# Nanobody variants against a Streptomyces MBL fold metallo-hydrolase

Target, the MBL fold metallo-hydrolase: MAGVRPARGTRRRPRPRQAQHARRRVPSPRVPSRRPLRIGPFTVGTRLLPHFVPNAGLRISTPDAVLVYTGDTGPSEDIPRLAEGADLFLSEATYVHRVPSPGDAPYLLTARLAGEYARQAGAARLLLTHLWPGTDTGAALEAAGEAFAGSLDIAAPDLVVDL

Starting nanobody, numbered sequentially like the target: EVQLVESGGGLVQAGGSLRLSCAASGRTISTYDLGWFRQAPGKERTFVARIYSKDGSTYYADSVKGRFTISRDNAKNTVYLQMNSLKPEDTAIYYCAALDTSDVASIKYYWGQGTQVTVSS

Predicted complex (target, then binder):
């Protein structure tokens, strides 16, 4: 076990892809993420990640476990840094191999890239979430598994992960 | 019900080497991801190394990369940590951990009791 474990993982329901092109970019509010927060037995770190509306990925630690949740994000070298050594890495994976729209590509992940980030981070387990409705989940697992050798699954409603 | 028992700890001078062993019983470990963690006095337990069952690939914490090697011997139901170029900051209780890769609902590790490693100057 990592020296710190979160008590429970956070799940996100899949949501439709945002097909926003030429959208005006409003300055993001500052996320108070430079110093970890303590919330009961949890230490919470954050990192701003790229999305249509900027999003804070989360690193949640207890003495027993580490959980990382990307939230909605595109590709970023900060993702494997956030997820380093995580017991559970919950990553969005909107598409399997390629984001079809070039305008959306900076703001969404594929299952293949989520797997690569899990590998770079040395995570124990990767859960994929935020898949586009109708996505072939077997193909998503196969794509992530080409890069990541650890435990791998799709986050589902009512999934409880015991840390 | 896998049980894990670590051995091989002890007192060693800085620059020295130790090999830790973790013998598993109750279940075979061939389908488990295996790891080593350590806990220094007054600190939280931290990750040291992991070996994945799927393809045997490994991952190491930066503080030990290049000095420590995790390996497994499925025939002996045992996982090892070879520790070279030991430093006083490596002093800790070392724990073996096993994660059942077939249980998607849990990432709960099975833990050994720990073995003390003390590195003197």
């Amino acid at each position: 076990m990592a020296g710190v474990r979160p008590a429970r993982g956070t799940r996100r329901r899949p949501r439709p892809r945002q097909a926003q092109h030429a959208r005006r970019r409003v300055p993001s509010p500052r996320v108070p993420s430079r110093r970890p927060l303590r919330i009961g037995p949890f230490t919470v770190g954050t990192r701003l990640l790229p999305h249509f509306v900027p999003n804070a990925g989360l690193r949640i630690s207890t003495p027993d476990a580490v959980l990382v949740y990307t939230g909605d994000t595109g590709p970023s070298e900060d993702i494997p840094r956030l997820a380093e050594g995580a017991d559970l890495f919950l990553s969005e994976a909107t598409y399997v191999h390629r984001v079809p729209s070039p305008g959306d590509a900076p703001y969404l992940l594929t299952a293949r890239l989520a797997g690569e980030y899990a590998r770079q981070a040395g995570a124990a387990r990767l859960l994929l979430t935020h898949l586009w409705p109708g996505t072939d989940t077997g193909a998503a697992l196969e794509a992530a598994g080409e890069a990541f050798a650890g435990s791998l699954d799709i986050a589902a409603p009512d999934l409880v992960v015991d840390l | 019900e896998v049980q894990l028992v670590e051995s091989g700890g002890g007192l060693v001078q800085a620059g020295g080497s130790l090999r830790l062993s973790c013998a598993a019983s109750g279940r075979t470990i061939s389908t488990y991801d295996l790891g080593w963690f350590r806990q220094a006095p007054g600190k939280e337990r931290t990750f040291v190394a992991r070996i994945y069952s799927k393809d045997g690939s490994t991952y190491y914490a930066d503080s030990v990369k290049g000095r420590f090697t995790i390996s497994r011997d499925n025939a002996k139901n045992t996982v090892y940590l070879q520790m070279n170029s030991l430093k006083p900051e490596d002093t800790a209780i070392y724990y073996c951990a096993a994660l059942d890769t077939s249980d998607v609902a849990s990432i709960k590790y099975y833990w050994g009791q720990g073995t003390q490693v003390t590195v003197s100057s």

All structures and effects on binding were computed, and none was measured.

## CDR3 and the target's D87 and D162

Our model suggested that Y59F, T101S and A105I together severely hindered recognition of the target. Binder Y59 (CDR2) had rested against target A121 and G122, while in CDR3, T101 had grazed target S151 and A105 had shared a backbone hydrogen bond with target D162. The variant could not be placed reliably, so the starting design remained the current lead.

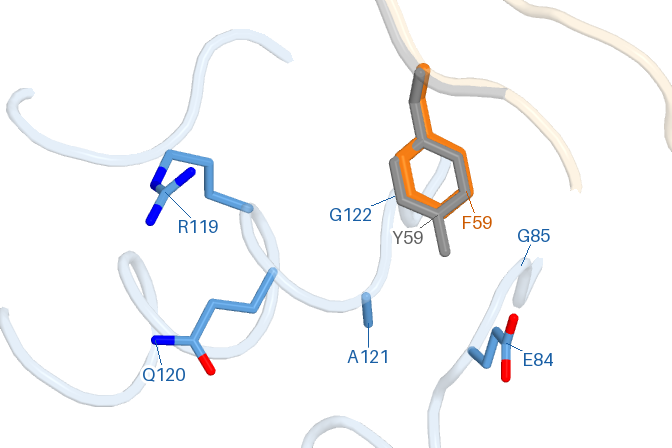
Y59F overlaid on the lead's pose near target A121 and G122, with the old side chain gray, the new one orange and target residues blue. Throughout, dashed lines are the polar contacts of just the one model drawn; only those that persist from model to model count as bonds in the text.

The D33Y/Y109P variant was predicted to associate far less readily than the current lead, and its pose was uncertain. Binder D33 (CDR1) had only brushed target A124, G150 and S151, but Y109 (CDR3) had both packed against and hydrogen-bonded to target D87. Proline cannot donate that bond and restricts the backbone, a plausible cost.

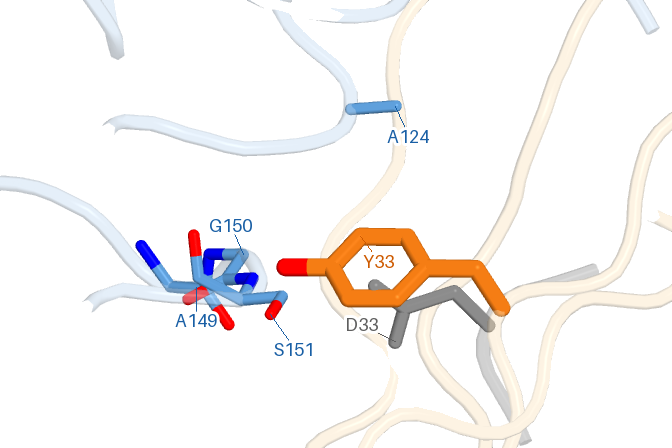
D33Y overlaid on the lead's pose near target A124, G150 and S151.

The Y59F, D103S and Y109L substitutions sharply reduced predicted affinity, leaving no dependable pose. Binder D103 (CDR3) had hydrogen-bonded through its backbone to target R125, which serine could also do in principle. Leucine at 109, however, had no polar group to offer target D87.

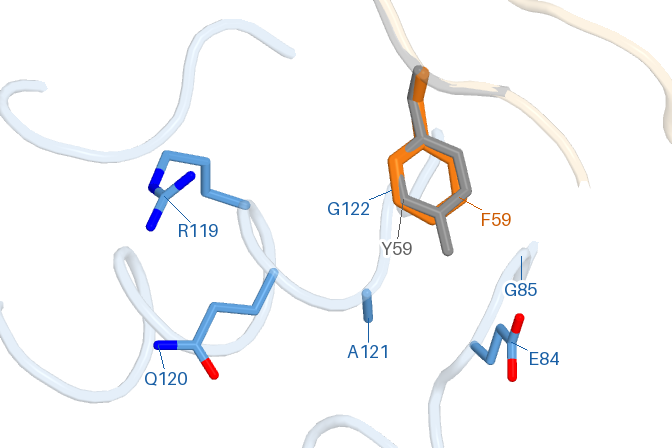
Y59F overlaid on the lead's pose beside target R119 to G122.

For D103E with A105L, the model indicated badly impaired binding and no settled placement. Both binder positions had made their hydrogen bonds through the backbone, to target R125 and D162 respectively, so the old contacts did not explain the loss.

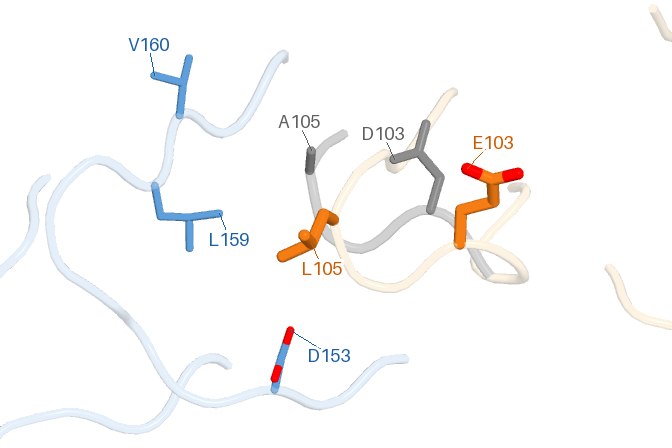
A105L and D103E overlaid on the lead's pose, with target D153, L159 and V160.

## CDR2 and the target loops around G122 and A149

In terms of predicted binding, Y52L, A105I and Y109T were a long step backward, with no trustworthy pose. Binder Y52 (CDR2) had bridged two target loops, hydrogen-bonding to the backbone of G122 and A123 while lying against F148, A149 and G150. Leucine lacks the hydroxyl for this, and threonine at 109 was probably too short to replace tyrosine at target D87.

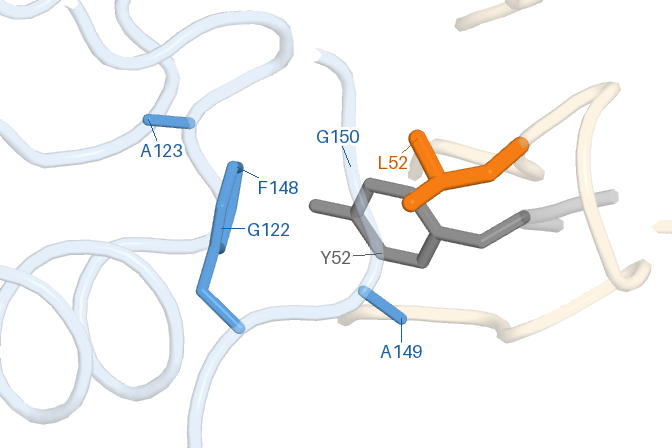
Y52L with target G122, A123 and F148 to G150.

Modelling suggested that Y52W, S57A and Y59R greatly weakened recognition, and no reliable complex emerged. Binder S57 (CDR2) had merely skimmed target A149. Tryptophan could not reproduce the hydroxyl of Y52, and arginine at 59 would bring positive charge near target R119, though neither explanation was tested alone.

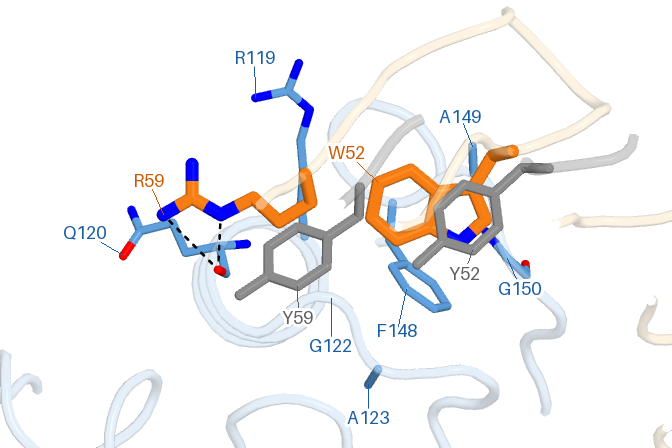
Y52W and Y59R with target R119, Q120, G122, A123 and F148 to G150.

The Y52L/D103E/A105L variant was expected to associate less readily than the current lead. Binder L52 touched only target A149, having lost the tyrosine's hydrogen bonds. E103 kept the backbone bond to target R125, and L105 traded its bond to target D162 for hydrophobic contact with L127 and L159. Elsewhere, binder K54 lost its packing on target A149 and V104 its packing on D153. The contacts did not explain why this fared less badly than D103E/A105L alone.

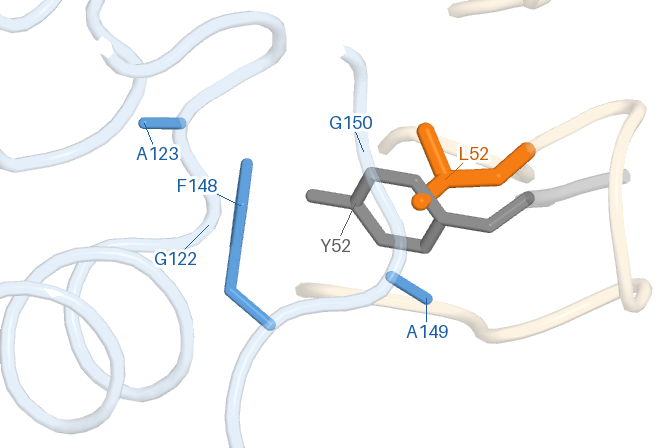
Y52L beside target G122, A123, F148, A149 and G150.

Together, Y52I, Y59K and Y109H cut predicted affinity steeply and left the pose unresolved. All replaced binder tyrosines that had engaged the target, around A149, G122 and D87 respectively. The combined loss of ring surface and hydroxyl groups may have been too much.

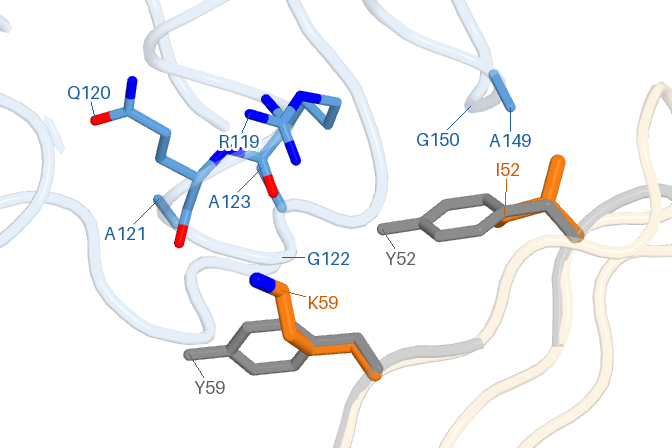
Y52I and Y59K overlaid on the lead's pose near target R119 to A123, A149 and G150.

For Y59V, T101G and A105L, the model indicated improved binding, and this variant became the current lead. Binder V59 still touched target G122 but no longer A121, G101 lightly contacted target R125 and S151, and L105 packed against target L159 in place of the backbone bond to D162. Binder V104 gained contact with target L127 and S151, and framework D62 made a backbone hydrogen bond with target E84, although Y52 lost its bond to G122. Better hydrophobic packing by CDR3 may have contributed, but A105L had also appeared in poorer variants.

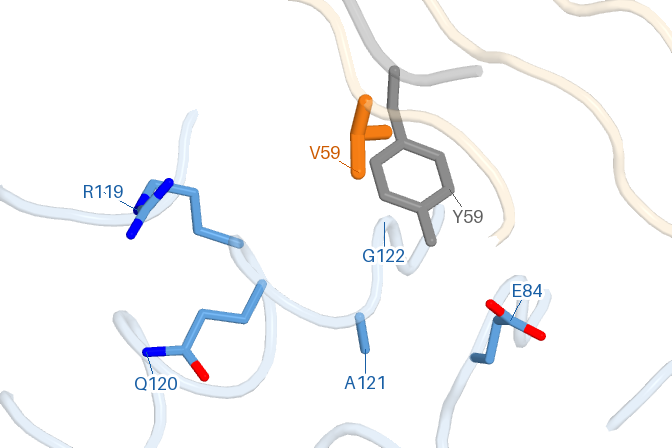
Y59V with target E84 and R119 to G122.

## The target strands around R125 and L127

In predicted binding, R50K, Y52K and V104I fell far behind the current lead, without a credible pose. Binder R50 (CDR2) had hydrogen-bonded to the backbone of target G122 and rested on A124, while V104 (CDR3) had nestled among target R125, L127, S151, L152 and D153. Lysine would reproduce neither arginine's hydrogen-bonding geometry nor the ring of Y52, and isoleucine may have crowded the valine's site.

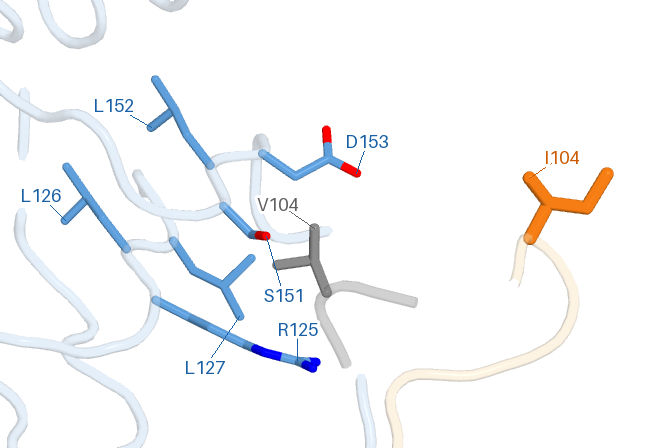
V104I overlaid on the lead's pose among target R125 to L127 and S151 to D153.

Our model suggested that R50Y, V104S and L105W strongly hindered recognition, and it found no convincing placement. Serine would strip hydrophobic surface from the contact with target L127. The new rings at binder positions 50 and 105 may also have fitted poorly by target A124 and L159.

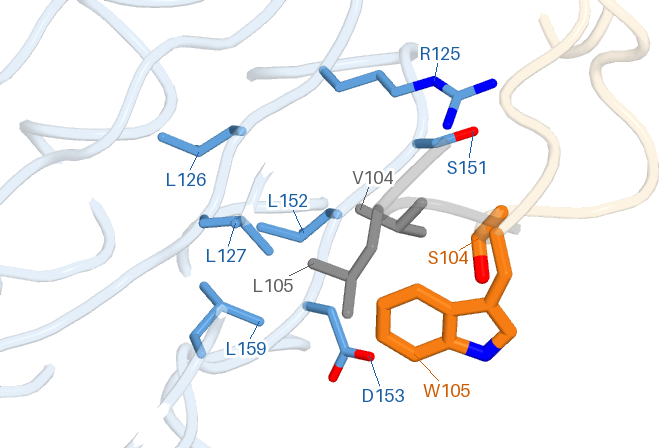
V104S and L105W overlaid on the lead's pose near target R125 to L127, S151 to D153 and L159.

The D103G/S106V/Y109W variant was predicted to associate more readily and took over as the current lead. Binder G103 kept the backbone bond to target R125, showing that this bond needed no side chain. V106 (CDR3) gave up serine's backbone bond to that arginine and only grazed target D162, while W109 still hydrogen-bonded to target D87 but no longer packed against it.

Elsewhere, binder V104 lost its backbone bond to target R125, but D33 formed a salt bridge with that arginine, and R50 gained a bond to the backbone of target A123. These new polar contacts may have outweighed the losses.

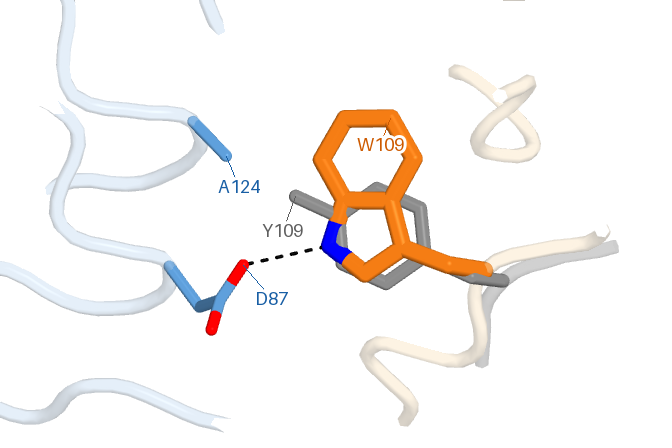
Y109W with target D87 and A124.

The D55S, L99E and V104Y substitutions markedly lowered predicted affinity, and the pose became uncertain. Binder D55 (CDR2) had been at the fringe of target A149, and L99 (CDR3) had lain against target R125. Glutamate might pair with that arginine but would sacrifice nonpolar packing, and tyrosine was probably too large for the site V104 had filled.

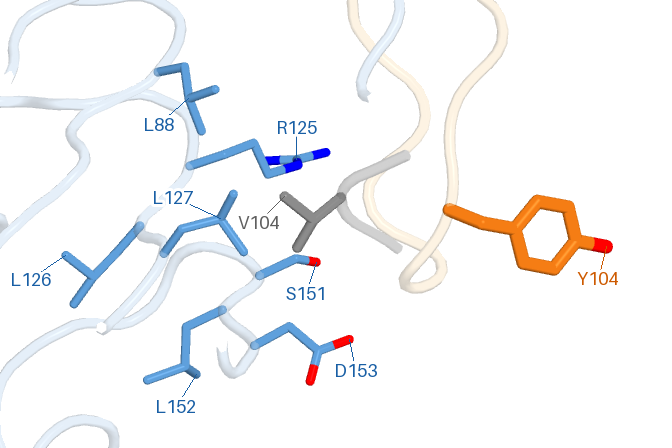
V104Y overlaid on the lead's pose near target L88, R125 to L127 and S151 to D153.

For K54I, G103V and V106I, the model indicated heavily impaired binding. Binder I54 (CDR2) still packed against target A149, V103 retained the backbone bond to target R125, and I106 made fuller contact with target D162. V104 regained its backbone bond to R125 but lost its packing against target R125, L127 and L152. This suggested that seating the valine mattered more than that bond.

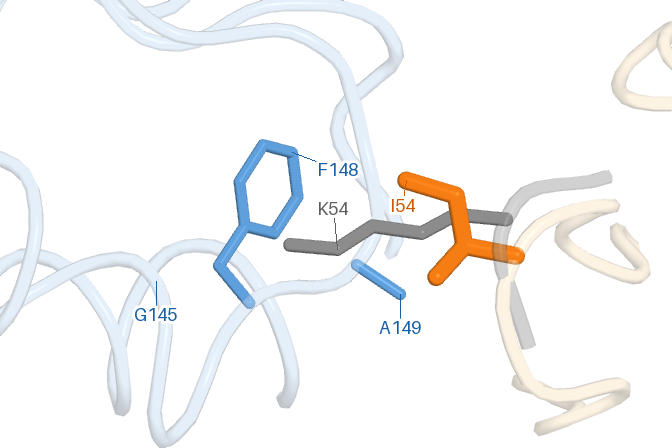
K54I with target G145, F148 and A149.

## The rim near target L159, G145 and D87

In terms of predicted binding, L105F with W109Y was an improvement, and it became the current lead. Binder F105 kept the contact with target L159 and the backbone bond to D162, which L105 had by then recovered, and its broader ring also reached target D153. The restored Y109 again packed against target D87 as well as hydrogen-bonding to it. Either gain could have offset the loss of the bond between binder R50 and target A123.

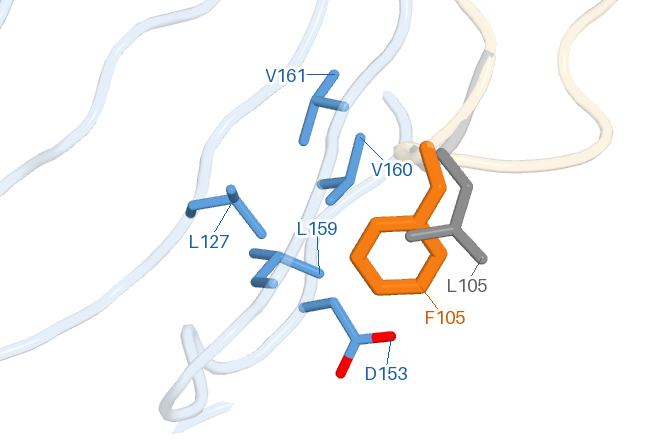
L105F with target L127, D153 and L159 to V161.

Modelling suggested that V59L with G101A severely disrupted recognition, leaving no dependable pose. Binder V59 had touched target G122, and G101 had sat at the edge of target R125 and S151. Both additions were small, and larger residues had occupied both positions at the start, so the contacts offered no clear explanation.

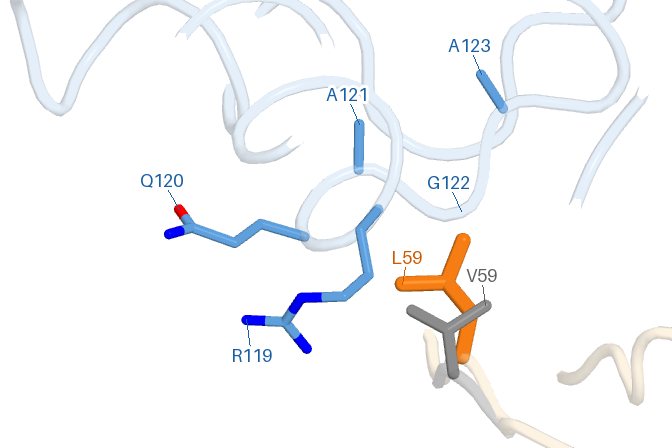
V59L overlaid on the lead's pose beside target R119 to A123.

The K54Y/G103D/Y109F variant was predicted to associate much less readily and could not be positioned reliably. Binder K54 had hydrogen-bonded to the backbone of target G145 and packed against A149, and G103 had made the backbone bond to target R125. Phenylalanine at 109 kept the ring but removed the hydroxyl that could bond to target D87.

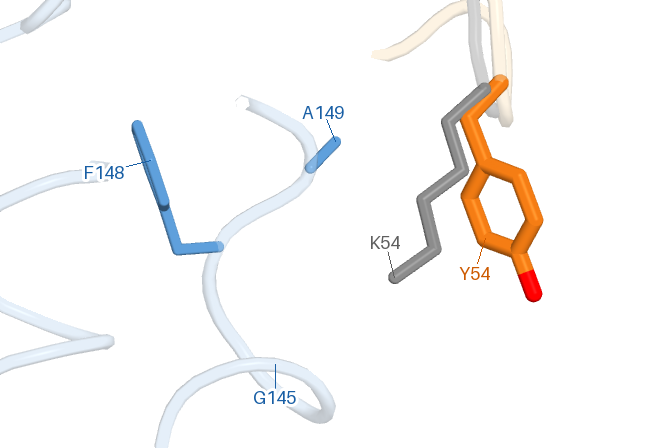
K54Y overlaid on the lead's pose near target G145, F148 and A149.

The G103D and Y109S substitutions greatly reduced predicted affinity, again without a settled pose. Serine offered a hydroxyl but probably lacked the reach and surface to engage target D87. Aspartate at binder position 103 had been tolerated earlier, though it may have suited the altered CDR3 less well.

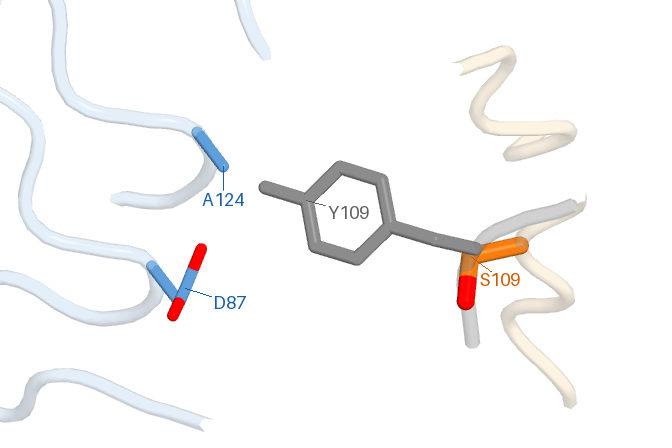
Y109S overlaid on the lead's pose with target D87 and A124.

## What the target wants

The best design was the L105F/W109Y variant, which carried Y59V, T101G, D103G, A105F and S106V relative to the start. It had a confidently modelled interface and far better predicted binding than the starting nanobody.

Final nanobody: EVQLVESGGGLVQAGGSLRLSCAASGRTISTYDLGWFRQAPGKERTFVARIYSKDGSTVYADSVKGRFTISRDNAKNTVYLQMNSLKPEDTAIYYCAALDGSGVFVIKYYWGQGTQVTVSS

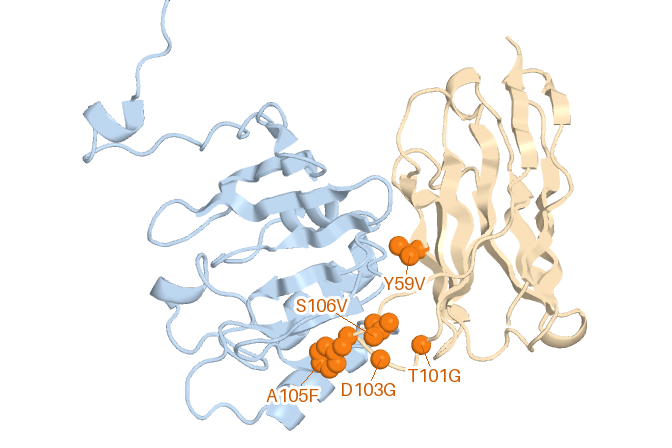
The whole final complex, with the target pale blue, the binder pale orange and side chains that differ from the start as orange spheres.

The predictions favored a CDR3 that combined hydrophobic packing with backbone hydrogen bonds. Binder V104 sat against target L127 and S151 to D153, and F105 against D153 and L159. The never-varied I107 lay against target L88, V161 and L163, and both it and F105 bonded to the D162 backbone. Target R125 was held by a salt bridge from binder D33, packing from L99 and backbone bonds from D100 and G103. At binder position 109, target D87 appeared to want a large aromatic hydrogen-bond donor, tyrosine or tryptophan.

In CDR2, the predictions favored keeping R50, Y52 and K54, whose polar tips reached the target backbone at G122, A123 and G145 respectively, with the Y52 ring lying on F148 to G150. Valine sufficed at binder position 59, and the best design had glycine at 101 and 103.

Because substitutions always came in combination, the cautions are tentative. The predictions argued against replacing binder R50, Y52 or K54, making V104 larger or polar, adding side chains back at 101 or 103, and leaving position 109 without both a large ring and a donor.